The surface that the binder covered on this target, a MoaD/ThiS family protein from Actinomycetota, was a stretch of β-sheet and its neighboring loops, running out to the glycine-rich C-terminal tail.

Target sequence: MAAQMKTGEGLVRVEFFGPFREFGHRVDLTVPSEVSFEELVSLLEERVGPGFADRAARRNTTFILDSRIVPPQALGEVRVCPGDRAAFALLVGGG

Starting binder: MSKEDERFLILQAILNGAIREALKFYKKYGDAGLKDFLRDYAYSEVRKNFSEEEFEEIKKDLDEFIEILYIFLQ

Predicted starting complex, target first:
């Protein structure tokens, strides 16, 4: 491990906006260590219910991690670490 | 790639730049004026890349997303 990515316990705070509000406003997930985007989505679906993964996979879904929007082509490289904040939202402009 | 897909990616890139500038603003001035700065910067960048007609088509949803970013950057 070249660097630690966060401080404290393994909580990731995930906020929901727009159409994602059907799953609630916010979820605090306990994660043992860094997780991939796919792992994060799986954990969220287990927590908030069926349909989340399908919604998150929609073309207009925008994922925010800490201080940046993660473009679709970069989602496979995402590492979400304890202490991070994330959000799921819809950005219009892509139909 | 559809026209809407292209606009989506361009908007994401613009909004990422706006986030970076808003964080610099926040570090220097705190919350005072942050939302106005974010909106004004985002509007300026969108108008550089989109026609006025395109801007009007997306403005409502852009305003909603600016609110989301403002909340999240806090």
């Amino acid at each position: 491990m070249a660097a630690q990515m966060k401080t404290g316990e393994g909580l990731v705070r995930v906020e929901f906006f727009g159409p994602f509000r059907e799953f609630g406003h916010r979820v605090d997930l306990t994660v043992p260590s860094e997780v991939s985007f796919e792992e994060l989505v799986s954990l969220l679906e287990e927590r908030v219910g069926p349909g989340f993964a399908d919604r998150a996979a929609r073309r207009n879904t925008t994922f925010i991690l800490d201080s940046r929007i993660v473009p679709p082509q970069a989602l496979g490289e995402v590492r979400v670490c304890p202490g991070d904040r994330a959000a799921f939202a819809l950005l219009v402009g892509g139909g | 790639m559809s026209k809407e897909d292209e606009r989506f990616l361009i908007l994401q890139a613009i909004l990422n730049g706006a986030i970076r500038e808003a964080l610099k603003f926040y570090k220097k001035y705190g919350d005072a004026g942050l939302k106005d700065f974010l909106r004004d910067y985002a509007y300026s960048e969108v108008r550089k890349n989109f026609s006025e007609e395109e801007f009007e088509e997306i403005k409502k949803d852009l305003d909603e997303f600016i609110e989301i970013l403002y909340i999240f950057l806090q």

The binder's first helix lay along target Arg59, Thr62, Ile69 and Pro72, and its third crossed target Phe17, Ile64 and the segment from Arg85 to Val92. All structures and effects described here were computed, and none was measured experimentally. Each variant carried mutations in the binder and was compared with its parent, the best design up to that point.

## Variant 1: positions 9 and 71

Leu9, which packed on target Pro72, was changed to Phe, and Ile71, on target Phe17, to Met. The pair was predicted to impair binding. Met71 kept its partner, but Phe9 only grazed target Gln73, and binder Gln12 lost its hydrogen bond to target Thr62. The ring may have fitted poorly beside the proline.

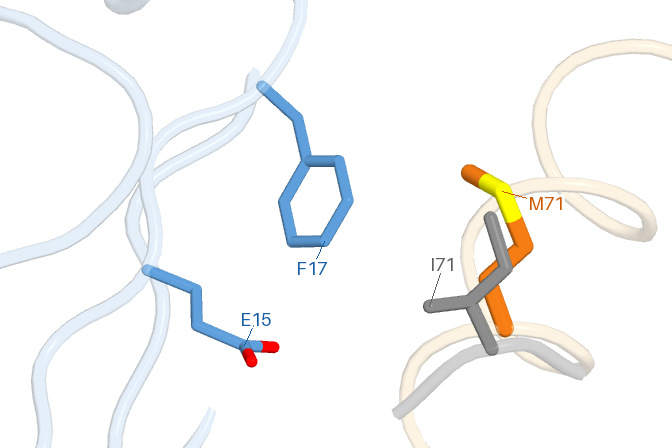
Ile71 to Met near target Glu15 and Phe17, with the old side chain gray, the new one orange and target residues blue. Throughout, dashed lines are the polar contacts of just the one model drawn; the text counts only contacts that most of the models share.

## Variant 2: positions 8 and 61

This variant combined Phe8 to Arg with Asp61 to Ser. Phe8 had rested on target Asn60, Pro72 and Leu91, and Asp61 on target Val92. Predicted binding was stronger, and the variant became the parent. Arg8 still packed on Asn60 and Leu91, Ser61 hydrogen-bonded to the Val92 backbone, and binder Glu57 gained a backbone bond at target Gly95. Polar anchoring of the tail probably helped, though neither mutation was tested alone.

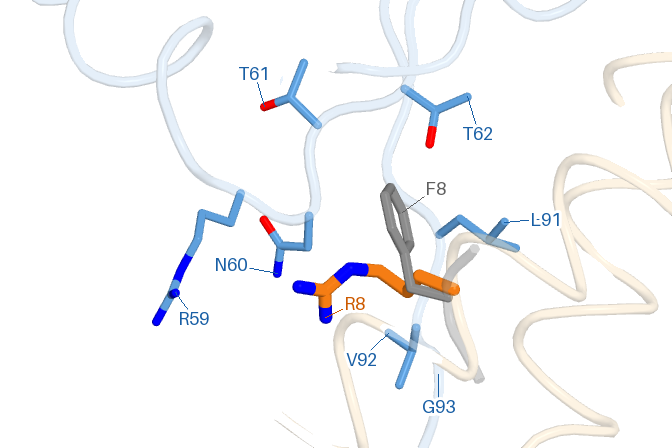
Phe8 to Arg, with target Arg59, Asn60, Leu91 and Val92.

## Variant 3: positions 23 and 57

Leu23, just brushing target Ser67, went to Gly, and Glu57, bonded to the target Gly95 backbone, went to Leu. By the model, the variant was less likely to bind. Gly23 had no steady contact, Leu57 merely skimmed the tail, and binder Arg8 sat near the like charge of target Arg59. Leucine could not replace the hydrogen bond, and glycine may have loosened the helix.

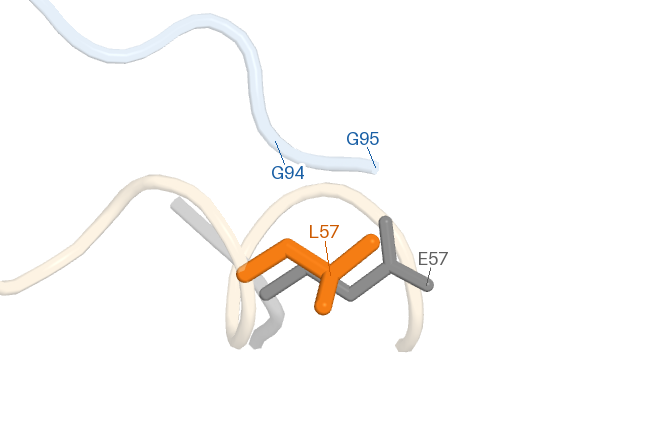
Glu57 to Leu, beside target Gly94 and Gly95.

## Variant 4: positions 12 and 56

The mutations were Gln12 to Glu and Glu56 to Gln. Gln12 had hydrogen-bonded to target Thr62 and packed on target Ile69, while Glu56 had no steady partner. A much weaker binder was expected. Glu12 stayed on Ile69 without the bond, and binder Arg8 left target Asn60 and Leu91. Position 56 remained out of contact, so the likelier cause was exchanging an amide for a charge that cannot donate a hydrogen bond.

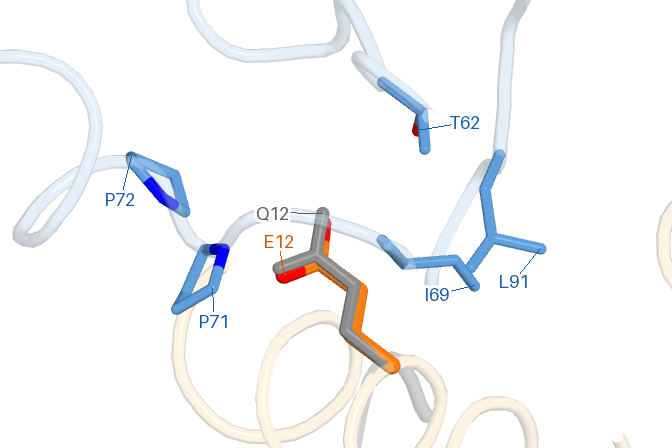
Gln12 to Glu, with target Thr62, Ile69 and Leu91.

## Variant 5: positions 57 and 72

Glu57 to Met replaced the partner of target Gly95, and Phe72 to Ala replaced a ring lying on target Ile64, Asp66, Arg85, Ala86 and Ala87. Together they were predicted to destabilize the complex severely, and no reliable binding mode emerged. A methyl group could hardly cover that broad patch, which made Ala72 the main suspect.

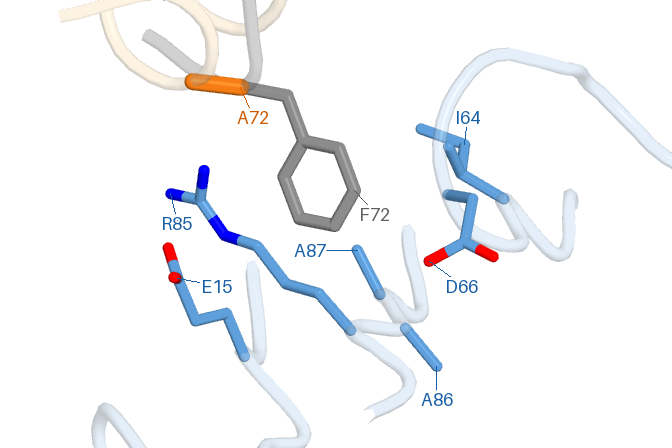
Phe72 to Ala, laid onto the parent's pose, with target Ile64, Asp66 and Arg85 to Ala87.

## Variant 6: positions 58 and 69

Ile58, packed against target Gly93, became Lys, and Leu69, lightly touching target Ile64, became Thr. The model rated this variant far less likely to bind and could not place it with confidence. Those modest contacts explained little, although two polar substitutions might have disturbed the binder's own helix packing.

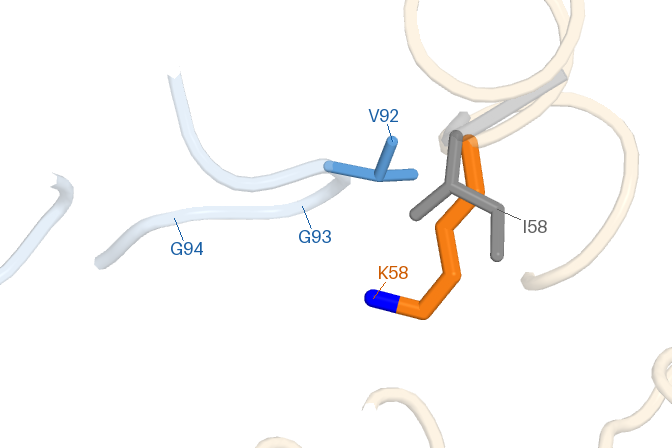
Ile58 to Lys, near target Val92, Gly93 and Gly94.

## Variant 7: positions 5 and 72

Asp5, salt-bridged to target Arg59, was lengthened to Glu, and Phe72, on the patch around target Ile64 and Ala87, was changed to Tyr. Predicted binding was much weaker. Yet Glu5 kept the bridge, and Tyr72 hydrogen-bonded to the backbone of target Asp66 and Arg85. Binder Glu4 and Arg7 lost their packing on the tail, so the binder may have shifted, but the local contacts did not explain the drop.

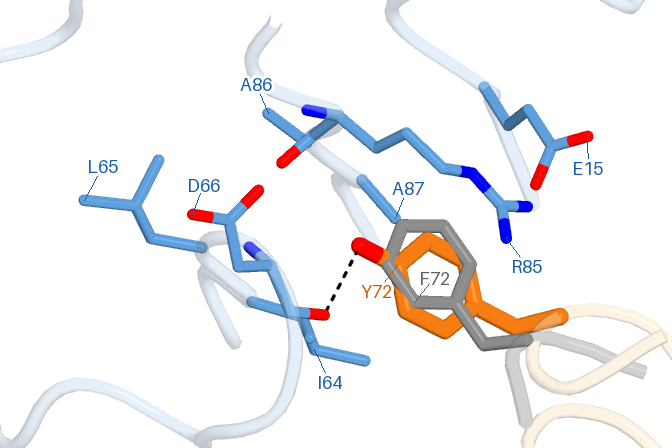
Phe72 to Tyr, among target Ile64, Asp66, Arg85 and Ala87.

## Variant 8: positions 7 and 11

Arg7 to Leu was paired with Leu11 to Gln. Arg7 had packed on target Gly93, and Leu11 had grazed target Leu91 through Gly93. The mutations were predicted to impair binding greatly. Leu7 made no steady contact, Gln11 pressed on Leu91, and binder Glu4 left target Gly94. A polar amide was plausibly a poor neighbor for that leucine.

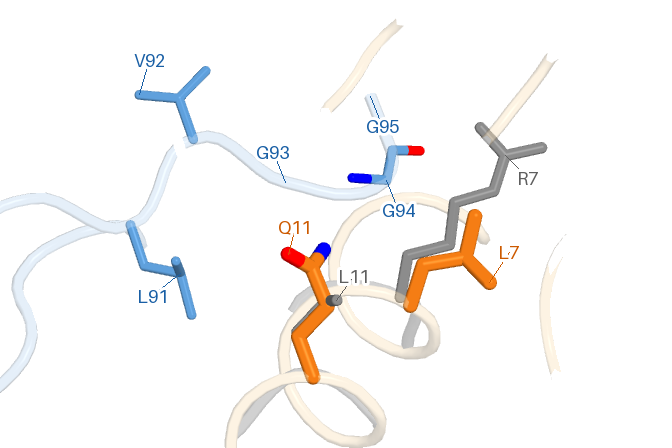
Leu11 to Gln and Arg7 to Leu, along target Leu91 to Gly95.

## Variant 9: positions 5 and 7

Two charges were reversed: Asp5, the partner of target Arg59, went to Arg, and Arg7, on target Gly93, went to Glu. This was expected to be a far weaker binder. Glu7 found a backbone hydrogen bond at target Gly94, but Arg5 touched nothing steadily and binder Glu4 came off the tail. Trading a salt bridge for possible repulsion was the simplest explanation.

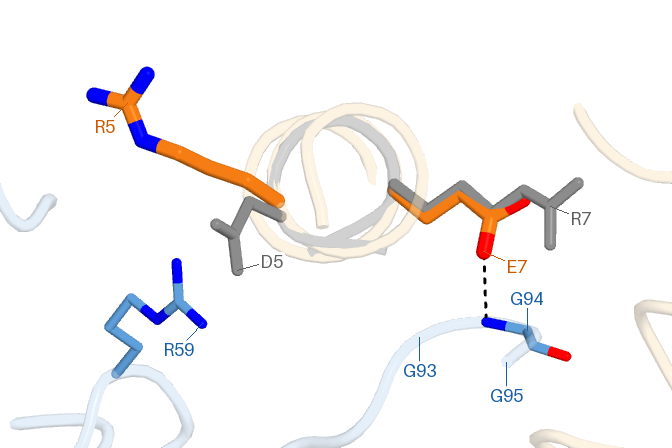
Arg7 to Glu and Asp5 to Arg, with target Arg59 and Gly93 to Gly95.

## Variant 10: positions 61 and 72

Alanine replaced both Ser61, hydrogen-bonded to the target Val92 backbone, and Phe72, on the target Ile64 patch. The complex was predicted to be strongly destabilized, with no dependable arrangement of the two chains. Both Ala72 variants had now behaved this way, pointing to the ring as an anchor, though losing the serine hydroxyl could have contributed.

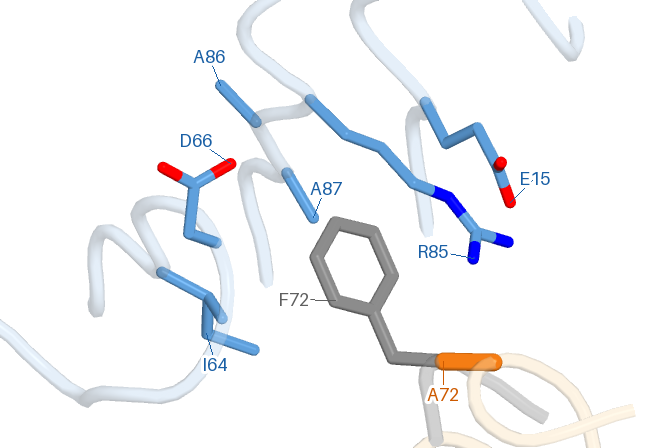
Phe72 to Ala, superposed on the parent's pose, near target Ile64, Arg85 and Ala87.

## Variant 11: positions 7 and 65

Methionine replaced both Arg7, on target Gly93, and Phe65, which spanned target Thr62, Ile64, Ile69 and Ala89 to Leu91. The change was predicted to improve binding, and both mutations were carried forward. Met7 had no steady contact, and Met65 touched only Thr62 and Leu91. However, binder Arg8 gained packing on target Arg59 and a hydrogen bond to the target Val92 backbone, while binder Ile58 moved from Gly93 to Val92. The slimmer Met65 may have let the helices settle better, even though binder Glu57 lost its bond to the tail.

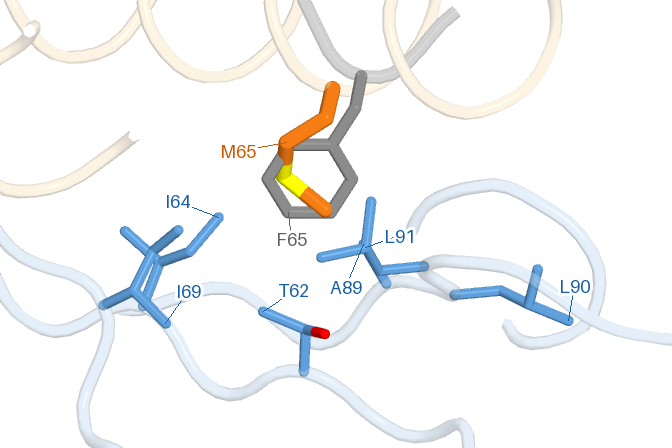
Phe65 to Met, with target Thr62, Ile64, Ile69 and Leu91.

## Variant 12: positions 16 and 65

Asn16, hydrogen-bonded to the target Ile69 backbone, became Gln, and Met65, on target Thr62 and Leu91, became Trp. Binding was far less likely, by the model. Trp65 packed widely and bonded to the target Leu90 backbone, but Gln16 lost its bond, and binder Arg8 lost those to target Arg59 and Val92. Extra length at 16 or bulk at 65 could have displaced the first helix.

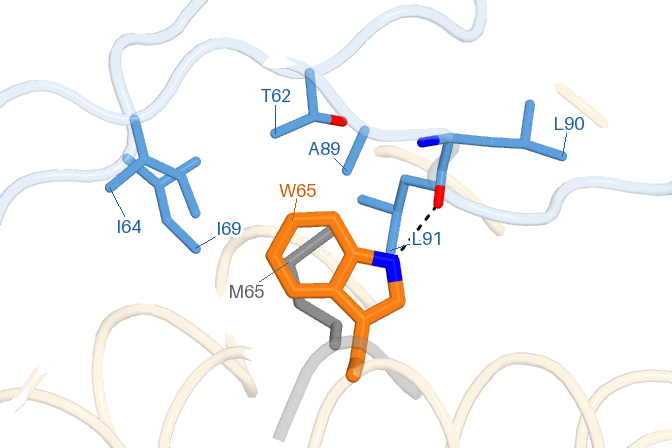
Met65 to Trp, with target Thr62, Ile64 and Ala89 to Leu91.

## Variant 13: positions 11 and 19

Leu11, at the edge of target Leu91 and Val92, was mutated to Glu, and Ile19, on target Ser67, to Leu. Predicted binding became much weaker. Leu19 kept its contact, whereas Glu11 lay against Leu91 and binder Arg8 lost its hold on target Arg59 while staying near its charge. As with Gln11, a polar group on this hydrophobic spot seemed the likelier problem.

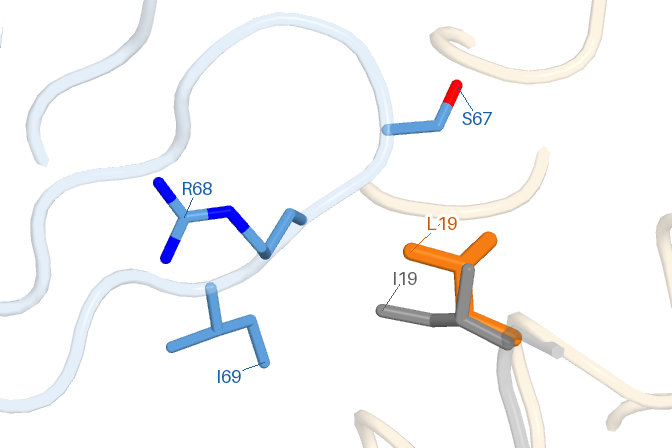
Ile19 to Leu, beside target Ser67, Arg68 and Ile69.

## Variant 14: positions 4 and 8

Glu4 to Asp shortened a side chain resting on target Val92. Arg8 to Tyr replaced one that hydrogen-bonded to the backbone of target Arg59, Leu91 and Val92. The model predicted a large destabilization of the complex. Asp4 fell out of contact, and Tyr8 bonded to target Thr62 and the Thr61 backbone, while binder Gln12 lost Thr62. The tyrosine may have competed with Gln12 without replacing the arginine's links to the tail.

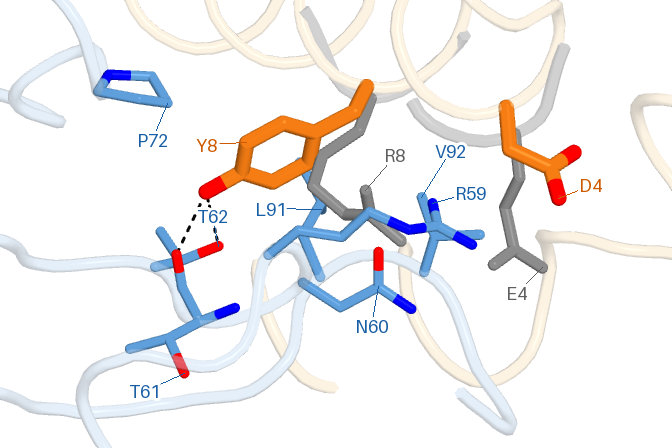
Arg8 to Tyr and Glu4 to Asp, with target Arg59 to Thr62, Leu91 and Val92.

## Variant 15: positions 8 and 65

Arg8, with its bonds to the target backbone, went to Leu, and Met65, on target Thr62 and Leu91, went back to Phe. The result was expected to be a much weaker binder. Phe65 regained its broad footprint, but Leu8 only packed on target Leu91 and Gly93, and binder Gln12 again lost its hydrogen bond. More hydrophobic contact apparently did not make up for the missing polar links.

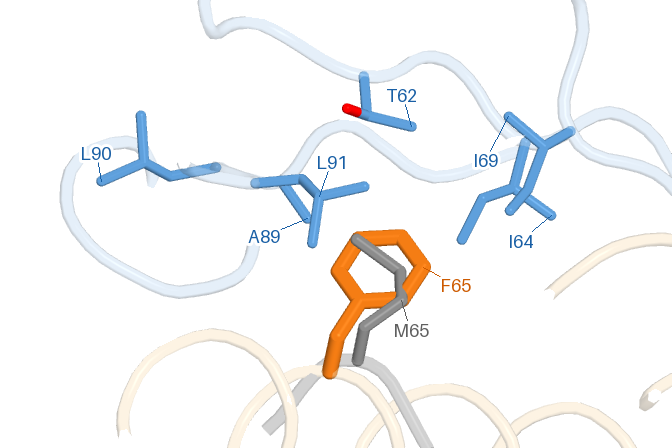
Met65 to Phe, among target Thr62, Ile64, Ile69 and Leu91.

## Variant 16: positions 8 and 19

Arg8, which bridged target Arg59 and the tail, reverted to Phe, and Ile19, on target Ser67, became Thr. These mutations were predicted to impair binding. Phe8 returned to target Asn60, Pro72 and Leu91, and Thr19 scarcely reached Ser67. The ring fitted but could not reproduce the arginine's hydrogen bonds, which probably accounted for part of the loss.

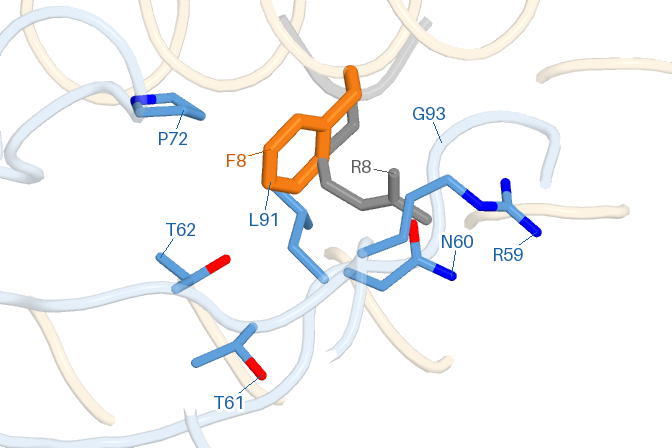
Arg8 to Phe, with target Arg59, Asn60, Pro72 and Leu91.

## Variant 17: positions 12 and 71

Gln12, the partner of target Thr62, was changed to Glu, and Ile71, loosely touching target Glu15, Phe17 and Arg85, to Leu. The model judged this variant less likely to bind. The Leu71 backbone hydrogen-bonded to Arg85, but Glu12 again missed Thr62, and binder Arg8 lost its bond to target Val92. The repetition strengthened the case for a neutral amide at 12.

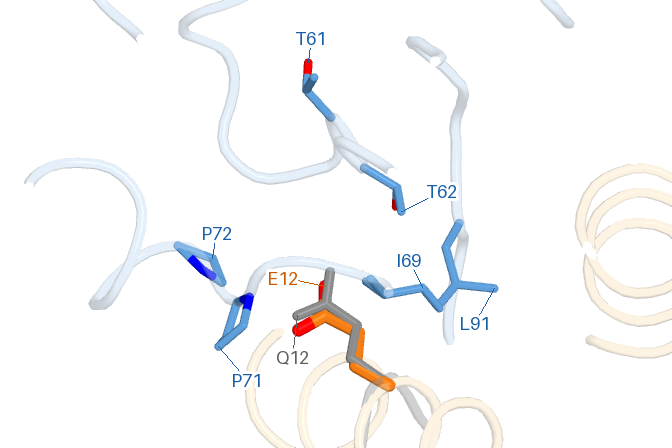
Gln12 to Glu, near target Thr62, Ile69 and Pro72.

## Variant 18: positions 4 and 19

Glu4, on target Val92, became Ser, and Ile19, on target Ser67, became Leu. Predicted binding was weaker. Ser4 bonded to the target Gly94 backbone and Leu19 stayed on Ser67, but binder Arg8 and Gln12 lost their hydrogen bonds to Val92 and Thr62, respectively. A new bond farther along the flexible tail may have been worth less than these.

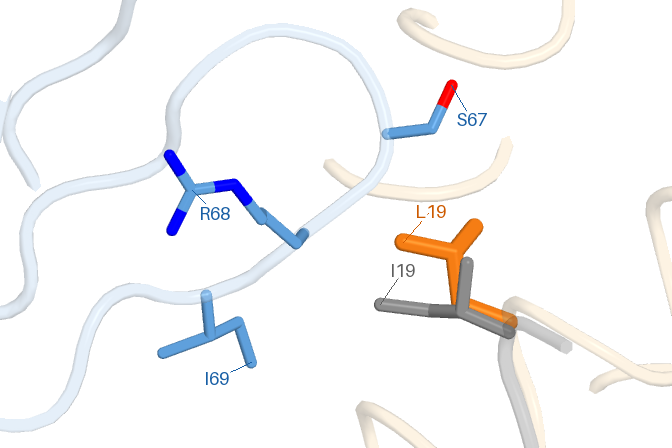
Ile19 to Leu, with target Ser67 to Ile69.

## The resulting design

Variant 11 was the best overall, carrying Arg7 to Met, Phe8 to Arg, Asp61 to Ser and Phe65 to Met. Its interface was modelled with confidence, and its predicted binding was far stronger than that of the starting binder.

Final binder: MSKEDEMRLILQAILNGAIREALKFYKKYGDAGLKDFLRDYAYSEVRKNFSEEEFEEIKKSLDEMIEILYIFLQ

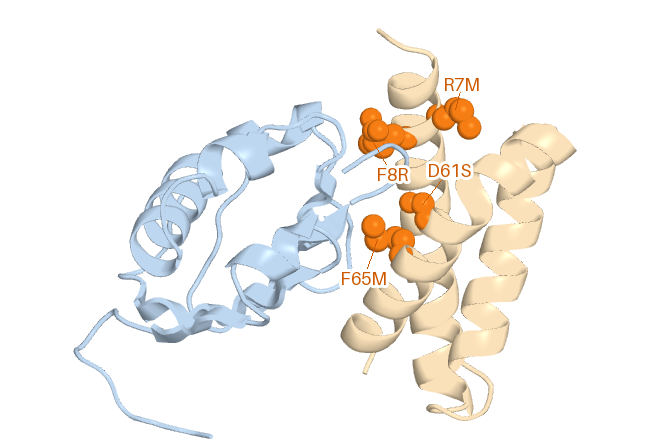
The final complex, with the target pale blue, the binder pale orange and side chains that differ from the start as orange spheres.

## What the predictions favored

Because mutations came in pairs, these preferences remained inferences. On the first helix, the predictions favored precise polar contacts: Asp5 facing target Arg59, Arg8 bonding to the backbone of target Arg59, Leu91 and Val92, and the amides of Gln12 and Asn16 meeting target Thr62 and the Ile69 backbone. On the third, they favored a small hydroxyl at 61 for target Val92, a flexible Met65 against target Thr62 and Leu91, and Phe72 over the target Ile64 and Ala87 patch, with Ile58 and Leu69 kept hydrophobic.

The changes to avoid, by the model, were a positive charge at 5, a hydrophobic or aromatic replacement for Arg8, polar groups at 11, an acid at 12, and Ala or perhaps Tyr at 72. Larger side chains and added contacts did not improve predicted binding when the hydrogen bonds of Arg8 or Gln12 were lost along the way.